# Tuning a minibinder against a MerR-type protein

The target is a MerR-type helix-turn-helix protein from Actinomycetes, and the sequence shown may be just one domain of it.

Target sequence: MPDEQPTKQLTIGELARATGVATSALRYWEDLGLIPTPARASGQRRYPASAVGLVGQILLLRDVGYSLREVKALVTSHSDPDTWRELAKRKLADLDERIAQAQAASTALAHALACPHEDIRTCPNFADIIAARLAGSPLHEAHPH

The binder is an 87-residue minibinder with two helices joined by a loop.

Starting design: NEEIRARIRALRRLLARLQRRLERANIAVAAIVYGMDPERADNDDDNDPQLKREMARLKILYDEIVILMEQIYQTKQEIRRLKALLQ

A model of the two together, with the target as the first chain:
Amino acid sequence: MPDEQPTKQLTIGELARATGVATSALRYWEDLGLIPTPARASGQRRYPASAVGLVGQILLLRDVGYSLREVKALVTSHSDPDTWRELAKRKLADLDERIAQAQAASTALAHALACPHEDIRTCPNFADIIAARLAGSPLHEAHPH
Amino acid sequence: NEEIRARIRALRRLLARLQRRLERANIAVAAIVYGMDPERADNDDDNDPQLKREMARLKILYDEIVILMEQIYQTKQEIRRLKALLQ
Repeated sequence: MPDEQPTKQLTIGELARATGVATSALRYWEDLGLIPTPARASGQRRYPASAVGLVGQILLLRDVGYSLREVKALVTSHSDPDTWRELAKRKLADLDERIAQAQAASTALAHALACPHEDIRTCPNFADIIAARLAGSPLHEAHPH
Repeated sequence: NEEIRARIRALRRLLARLQRRLERANIAVAAIVYGMDPERADNDDDNDPQLKREMARLKILYDEIVILMEQIYQTKQEIRRLKALLQ
């Protein structure tokens, strides 16, 4: 049973290569408290293997679009469950709006591409979309034609 | 409701400016990181004079990025709040 042998530790360079995160960013995240200050051996940082997973969580949350303040709140061991839920609800609402805008843009382009040889500026469907936008409706709230 | 719509338009202009500043800051970080000696970038000697200079420049930009992202978040939240008042 070799389960009790020490877990292999990573240098800052090894962690950077394993995660694709520049060493400068890892140093900065440590200064912010996003990453716990690691132990040092012979003057060099030594990260546990679990640090790869922590950095991965930070990257995932940034890809979702959370600010570093929000990421810190989400990844700390003292995060309030209500804080997690509130931040997730807000982000989901923001993402839903962005999806709706992208879908409306796709629909508008599809109509423009299907417009048979007419000047797009005179197309009734396109004119309706423009009129709705000028009346203050976002693109995804425009009426169908 | 015209005062609220005018405020939203002003906030959208501010948001665009903040997003452009964020893009420029990210590009500046990438330029510095790309220009670093790969061996020096992996060097874990916090007292290395070249590393200190590089990190000092990067810290200014990383701090600006944090501030800009918070400002963008707050601006988006205010736009959302004002849009809700129009309904």

The site combines positive charges, including target Arg17, Arg27, Arg40 and Arg45, with a helical surface around Ser24, Ala25 and Tyr28. The binder's acidic loop meets these arginines, while its second helix runs past Tyr28 and Arg69 toward Asp94 and Glu97.

Every structure here, and every gain, loss or neutral effect, is a computational estimate rather than a measurement. Each candidate is made from the best design so far and compared with it. Mutations are always in the binder.

## 1. Tyr62Phe and Glu70Asp

In the second helix, Tyr62 lies against target Ser24, Ala25 and Tyr28, hydrogen bonding to Ser24 and the Ala25 backbone. Glu70 forms a salt bridge with target Arg69. Is there any binding benefit from Tyr62Phe with Glu70Asp?

Result: None. The pair is a large predicted liability and is dropped. The candidate cannot be placed reliably on the target. Losing the tyrosine hydroxyl or shortening the acid could be responsible, and this comparison cannot separate them.

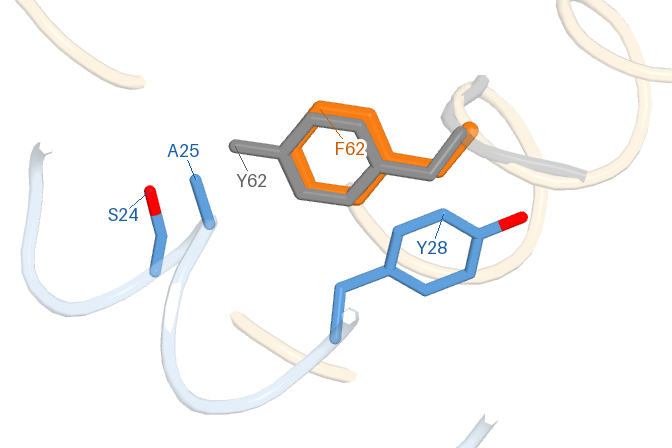
Tyr62Phe beside target Ser24, Ala25 and Tyr28, with the old side chain gray, the new one orange and target residues blue. These views use one predicted model apiece and draw its polar contacts as dashes; the description keeps to bonds found in a majority of the models.

## 2. Ala41Asp

Ala41, in the loop, only grazes target Thr23. Does Ala41Asp push affinity up or down?

Result: Sharply down in the prediction, so alanine stays. No dependable bound arrangement emerges. Another negative charge may disturb an already acidic loop, though alanine's faint contact does not explain so large a loss.

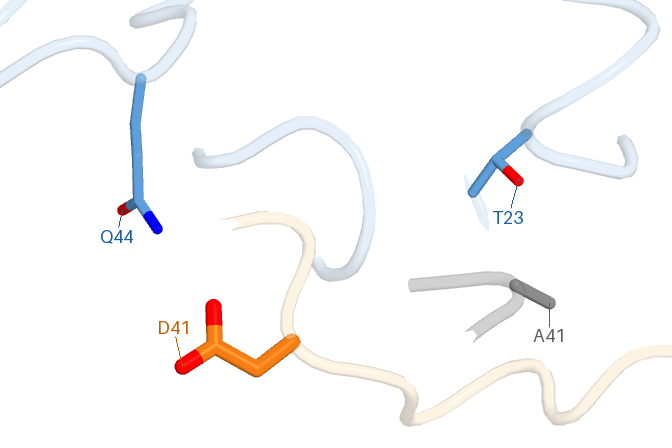
Ala41Asp near target Thr23 and Gln44, with the candidate overlaid on the earlier design's pose.

## 3. Arg80Asp

Late in the second helix, Arg80 forms salt bridges with target Asp94 and Glu97. Should Arg80Asp be a priority when choosing binders to make?

Result: There is no particular reason, as predicted binding is about the same. Asp80 has no lasting target contact, and binder Tyr73 loses its hydrogen bond to target Arg90. These polar links probably contribute little, perhaps because water competes for them. Arg80 is retained.

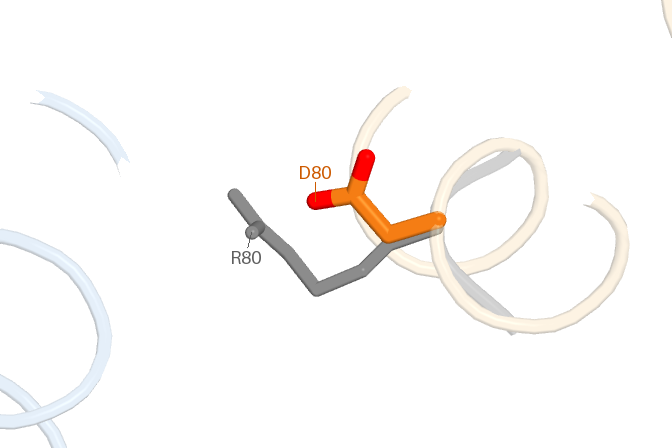
Arg80Asp, with the old binder overlaid on the new pose and no target residue near enough to draw.

## 4. Arg12Tyr and Leu51Ser

Arg12, in the first helix, makes no consistent target contact. Leu51, in the second, rests against target Arg27. Does binding gain anything from Arg12Tyr with Leu51Ser?

Result: Yes, a large predicted benefit, and this becomes the best design so far. Tyr12 lies against target Gly136 and Pro138, while Ser51 hydrogen bonds to Arg27. The binder also shifts. Its Val33 gains packing against target Ala25 and Trp29 and a backbone hydrogen bond with Ala22, while its Tyr62 leaves Ser24 and Ala25. The gain may come from this resettling, and neither mutation can be credited alone.

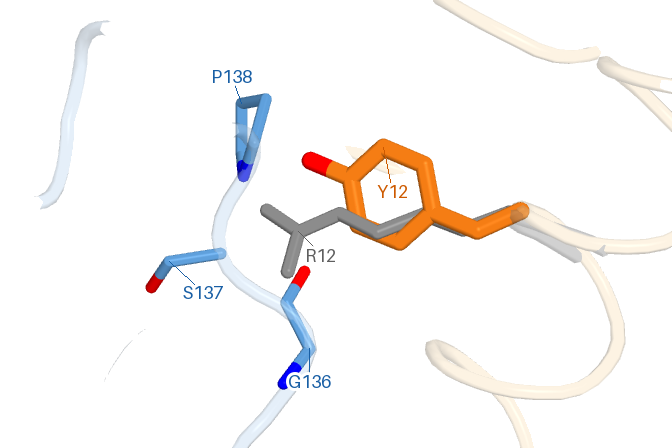
Arg12Tyr beside target Gly136, Ser137 and Pro138, with the old binder overlaid on the new pose.

## 5. Asp42Ala and Asn43Gln

In the loop, Asp42 forms a salt bridge with target Arg17, and the backbone of Asn43 hydrogen bonds to target Arg27. Which way do Asp42Ala and Asn43Gln together move affinity?

Result: The prediction falls steeply, and both are discarded. Ala42 merely brushes target Thr23, and Gln43 scarcely reaches Gln44. Binder Asp44 also loses its salt bridge to Arg27, and Val33 its packing on Trp29. The loop's hold on the arginines seems to loosen, though either mutation could be the cause.

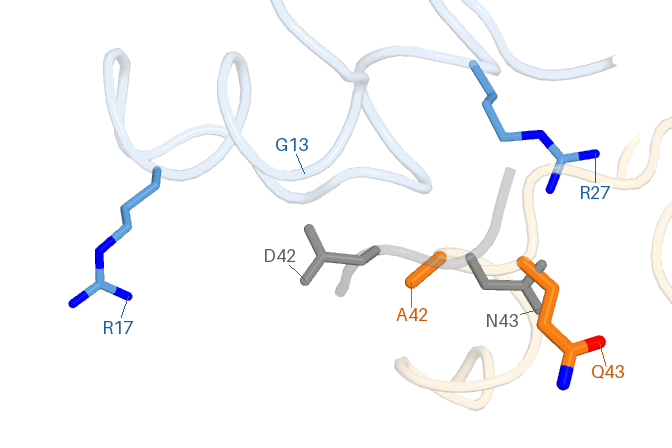
Asp42Ala and Asn43Gln with target Gly13, Arg17 and Arg27.

## 6. Glu54Asp

Glu54, in the second helix, lies against target Ser24 and hydrogen bonds to it. Does Glu54Asp deserve priority?

Result: Not especially, since modelled binding holds level. Asp54 keeps both the packing and the hydrogen bond, suggesting that either acid can reach the serine. Glu54 stays.

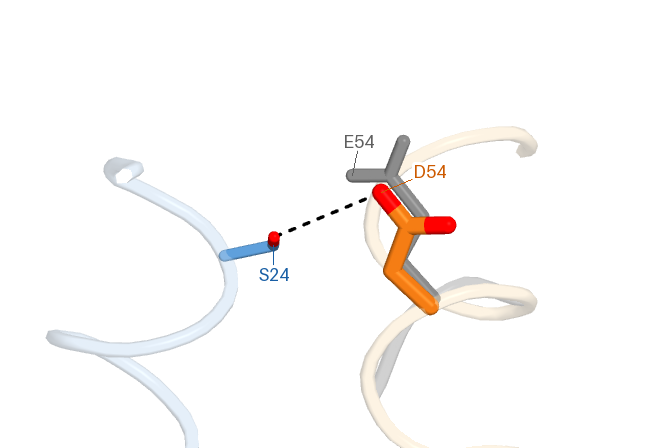
Glu54Asp beside target Ser24.

## 7. Lys83Met

Near the end of the second helix, Lys83 now forms a salt bridge with target Glu141. Is there any benefit from Lys83Met?

Result: No predicted benefit and no harm, so lysine remains. The uncharged methionine finds no steady partner, which suggests that this outlying salt bridge adds little.

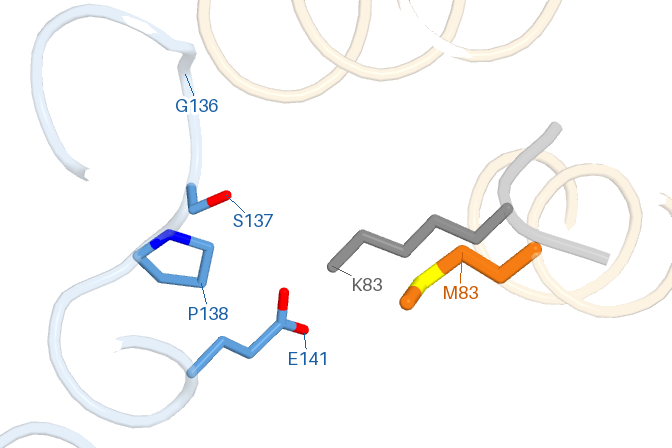
Lys83Met with target Gly136, Ser137, Pro138 and Glu141.

## 8. Ile32Thr and Ile65Thr

Ile32, in the first helix, lightly touches target Ala22 and Ser24. Ile65, in the second, has no persistent target contact. Do Ile32Thr and Ile65Thr raise or lower affinity?

Result: Neither, it seems from the prediction, and they are not adopted. Thr32 still grazes Ala22, and Thr65 remains out of contact. Both positions probably engage the target too little for a smaller, more polar side chain to matter.

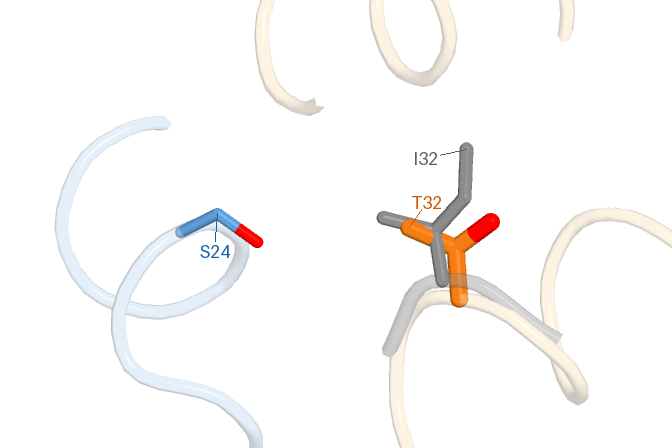
Ile32Thr near target Ser24.

## 9. Val33Ile

Val33, in the first helix, nestles against target Val21, Ala25 and Trp29, with a backbone hydrogen bond to Ala22. Should Val33Ile move up the queue?

Result: There is no clear reason, as computed binding is essentially unchanged. Ile33 preserves these contacts and also reaches target Arg62. The hydrophobic patch appears to accept either branched side chain without rewarding the extra carbon. Valine stays.

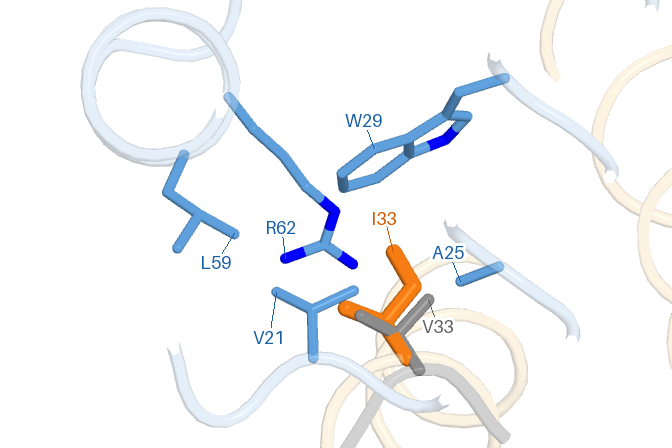
Val33Ile among target Val21, Ala25, Trp29, Leu59 and Arg62.

## 10. Tyr62Phe

In the current pose, binder Tyr62 rests against target Tyr28 and Leu68. Does Tyr62Phe on its own offer any benefit?

Result: None. It is a severe predicted liability, so tyrosine is kept. The model finds no convincing placement for the binder. Only the hydroxyl is removed, which implicates that group, but tyrosine's packing contacts do not explain why it matters. This mutation may also account for the loss in candidate 1, although that began from a different pose.

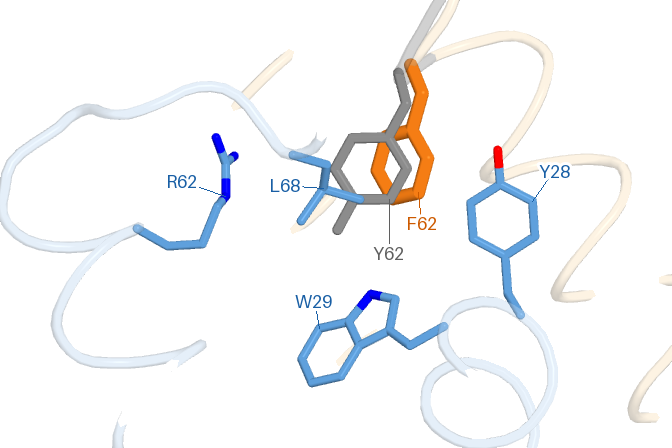
Tyr62Phe with target Tyr28, Trp29, Arg62 and Leu68, with the candidate overlaid on the earlier design's pose.

## 11. Val66Glu

Val66, in the second helix, now leans against target Arg69. Does Val66Glu send affinity up or down?

Result: Up, by prediction, and this becomes the best design so far. Glu66 forms a salt bridge with Arg69 and hydrogen bonds to its backbone and to target Ser67. A carboxylate probably suits this positive, polar spot better than valine, which offers only packing.

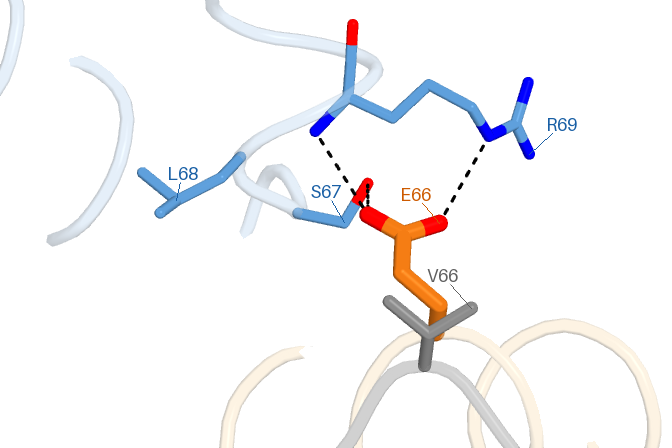
Val66Glu beside target Ser67, Leu68 and Arg69.

## 12. Ala41Arg

The loop's Ala41 now makes glancing contact with target Ile12, Gly13, Arg17 and Thr23. Is Ala41Arg worth prioritizing?

Result: Not particularly, because expected binding is about the same. Arg41 settles against Arg17, while binder Met36 loses its packing on target Arg17 and Gly20, so the changes may cancel. Tolerance of arginine hints that charge, more than size, is the trouble with aspartate here, though the two are tested in different poses. Alanine remains.

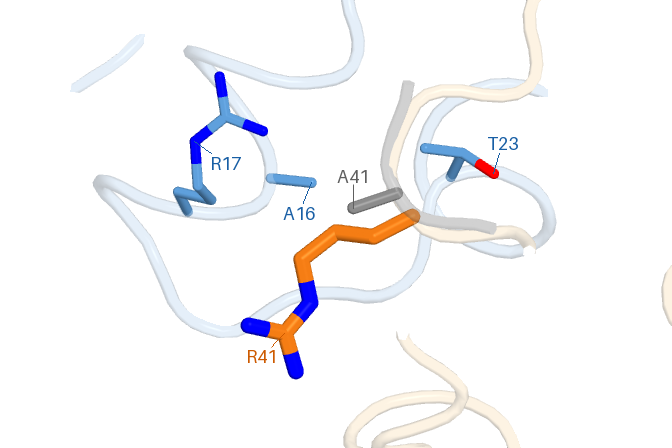
Ala41Arg near target Ala16, Arg17 and Thr23.

## 13. Lys59Arg

Lys59, in the second helix, lies along target Tyr28. Is anything gained from Lys59Arg?

Result: The model shows neither benefit nor harm. Arg59 meets the same ring, and either long, positive side chain can probably supply this packing. Lysine is retained.

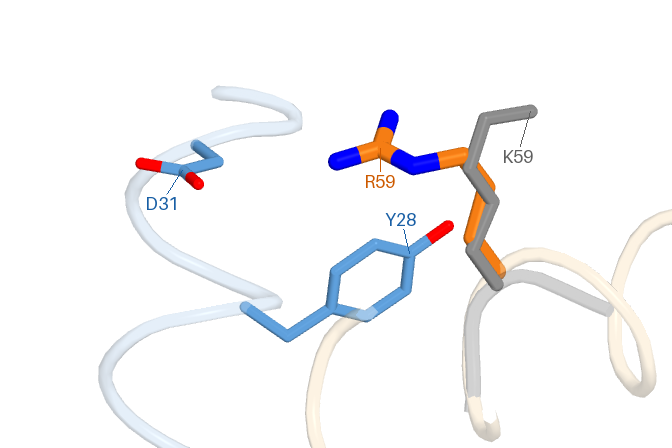
Lys59Arg with target Tyr28 and Asp31.

## 14. Lys83Tyr

Lys83 still pairs with target Glu141. Would Lys83Tyr strengthen or weaken binding?

Result: Neither, as far as the prediction shows, so it is set aside. Tyr83 holds no stable target contact, and binder Tyr12 loses its packing on target Gly136 and Ser137. As with methionine, the salt bridge appears dispensable.

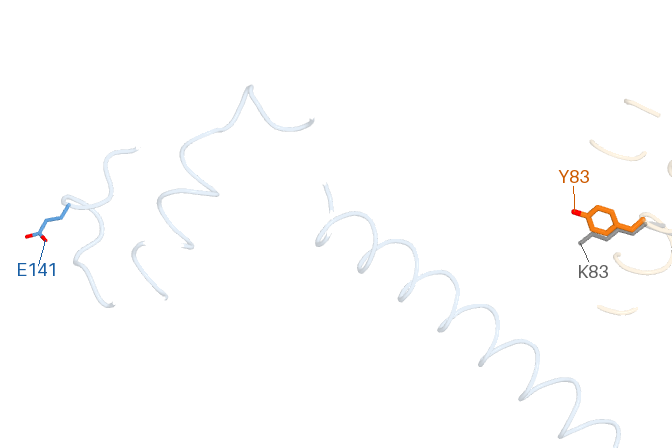
Lys83Tyr near target Glu141.

## 15. Arg9Met and Leu58Phe

Arg9, in the first helix, touches target Ala135. Leu58, in the second, fits against target Ala25 and Tyr28. Should Arg9Met with Leu58Phe be prioritized?

Result: No, deprioritize the pair, because predicted binding falls. Met9 keeps the Ala135 contact, and Phe58 adds Ser24 to leucine's partners. However, binder Met55 loses its packing on Ser24, and Met36 on Arg17. The bulkier ring may crowd the interface, but an effect of Arg9Met cannot be excluded. Neither is carried forward.

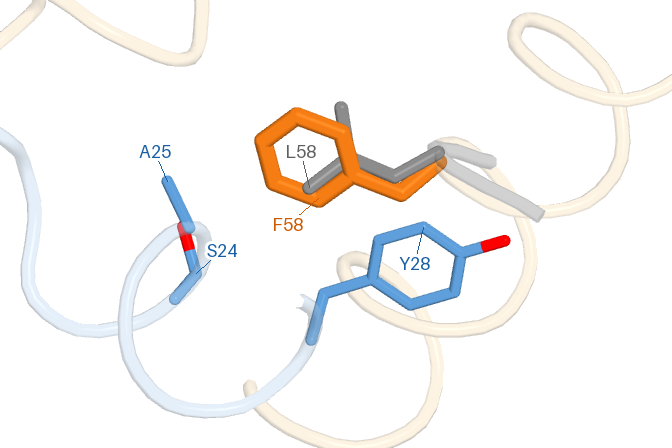
Leu58Phe against target Ser24, Ala25 and Tyr28.

## 16. Glu66Lys

Glu66 has a salt bridge with target Arg69 and hydrogen bonds to Ser67 and the Arg69 backbone. Is there any benefit from Glu66Lys?

Result: None. It is a predicted liability, and glutamate stays. Lys66 gives up those interactions and puts a positive charge close to Arg69. Binder Ala41 gains a backbone hydrogen bond with target Gly13, apparently too little to compensate. Together with Val66Glu, this points to a preference for negative charge here.

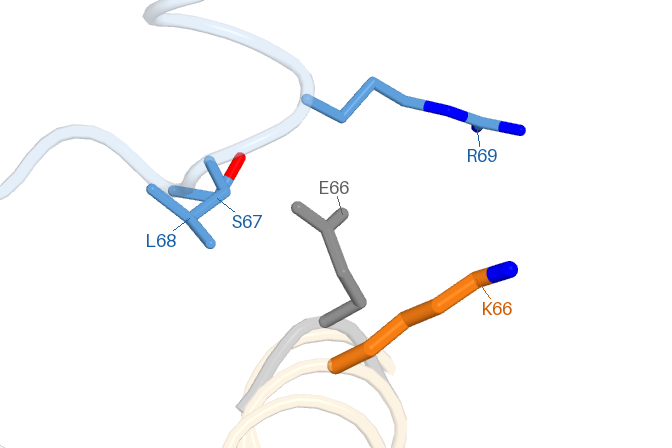
Glu66Lys beside target Ser67, Leu68 and Arg69.

## 17. Tyr12Ile

Binder Tyr12 covers target Gly136, Ser137 and Pro138 and hydrogen bonds to Glu141. Does Tyr12Ile move affinity up or down?

Result: Neither direction, the prediction suggests, and tyrosine is kept. Ile12 retains only the Gly136 contact. The ring and its hydrogen bond therefore seem unnecessary, which cautions against crediting them with the gain in candidate 4.

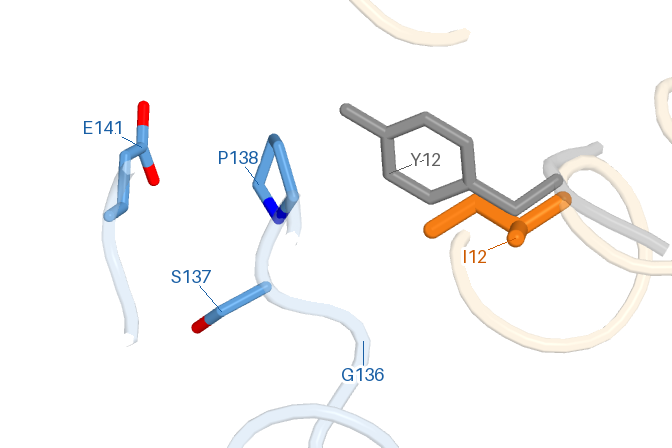
Tyr12Ile with target Gly136, Ser137, Pro138 and Glu141.

## What this target wants from a binder

The best design overall is candidate 11, carrying Arg12Tyr, Leu51Ser and Val66Glu. It is predicted to bind far better than the starting design, and its interface is modelled with confidence.

Final design: NEEIRARIRALYRLLARLQRRLERANIAVAAIVYGMDPERADNDDDNDPQSKREMARLKILYDEIEILMEQIYQTKQEIRRLKALLQ

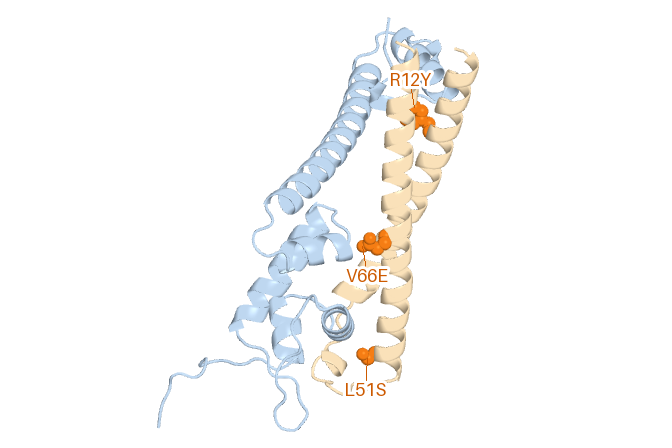
The whole final complex, with the target pale blue, the binder pale orange and side chains that differ from the start shown as orange spheres.

The predictions favor an acidic loop facing the target's arginines. Binder Asp42 pairs with Arg17, Asp44 with Arg27 and Arg45, and Asp46 with Arg27, Arg40 and Arg45, though none of these acids is tested alone. They also favor glutamate at binder position 66, opposite target Ser67 and Arg69.

For packing, the models favor keeping tyrosine at binder position 62, against target Tyr28 and Leu68, with Met55 and Leu58 also meeting Tyr28. Valine or isoleucine at position 33 suits the patch of target Val21, Ala25 and Trp29. Tyr12 and Ser51 are favored as a pair, although isoleucine then serves about as well at 12.

Either acid is tolerated at binder position 54, and lysine or arginine at 59. The outlying salt bridges from positions 80 and 83 appear optional. The predictions argue against phenylalanine at 62, aspartate at 41 and lysine at 66, and against combining Asp42Ala with Asn43Gln or Arg9Met with Leu58Phe.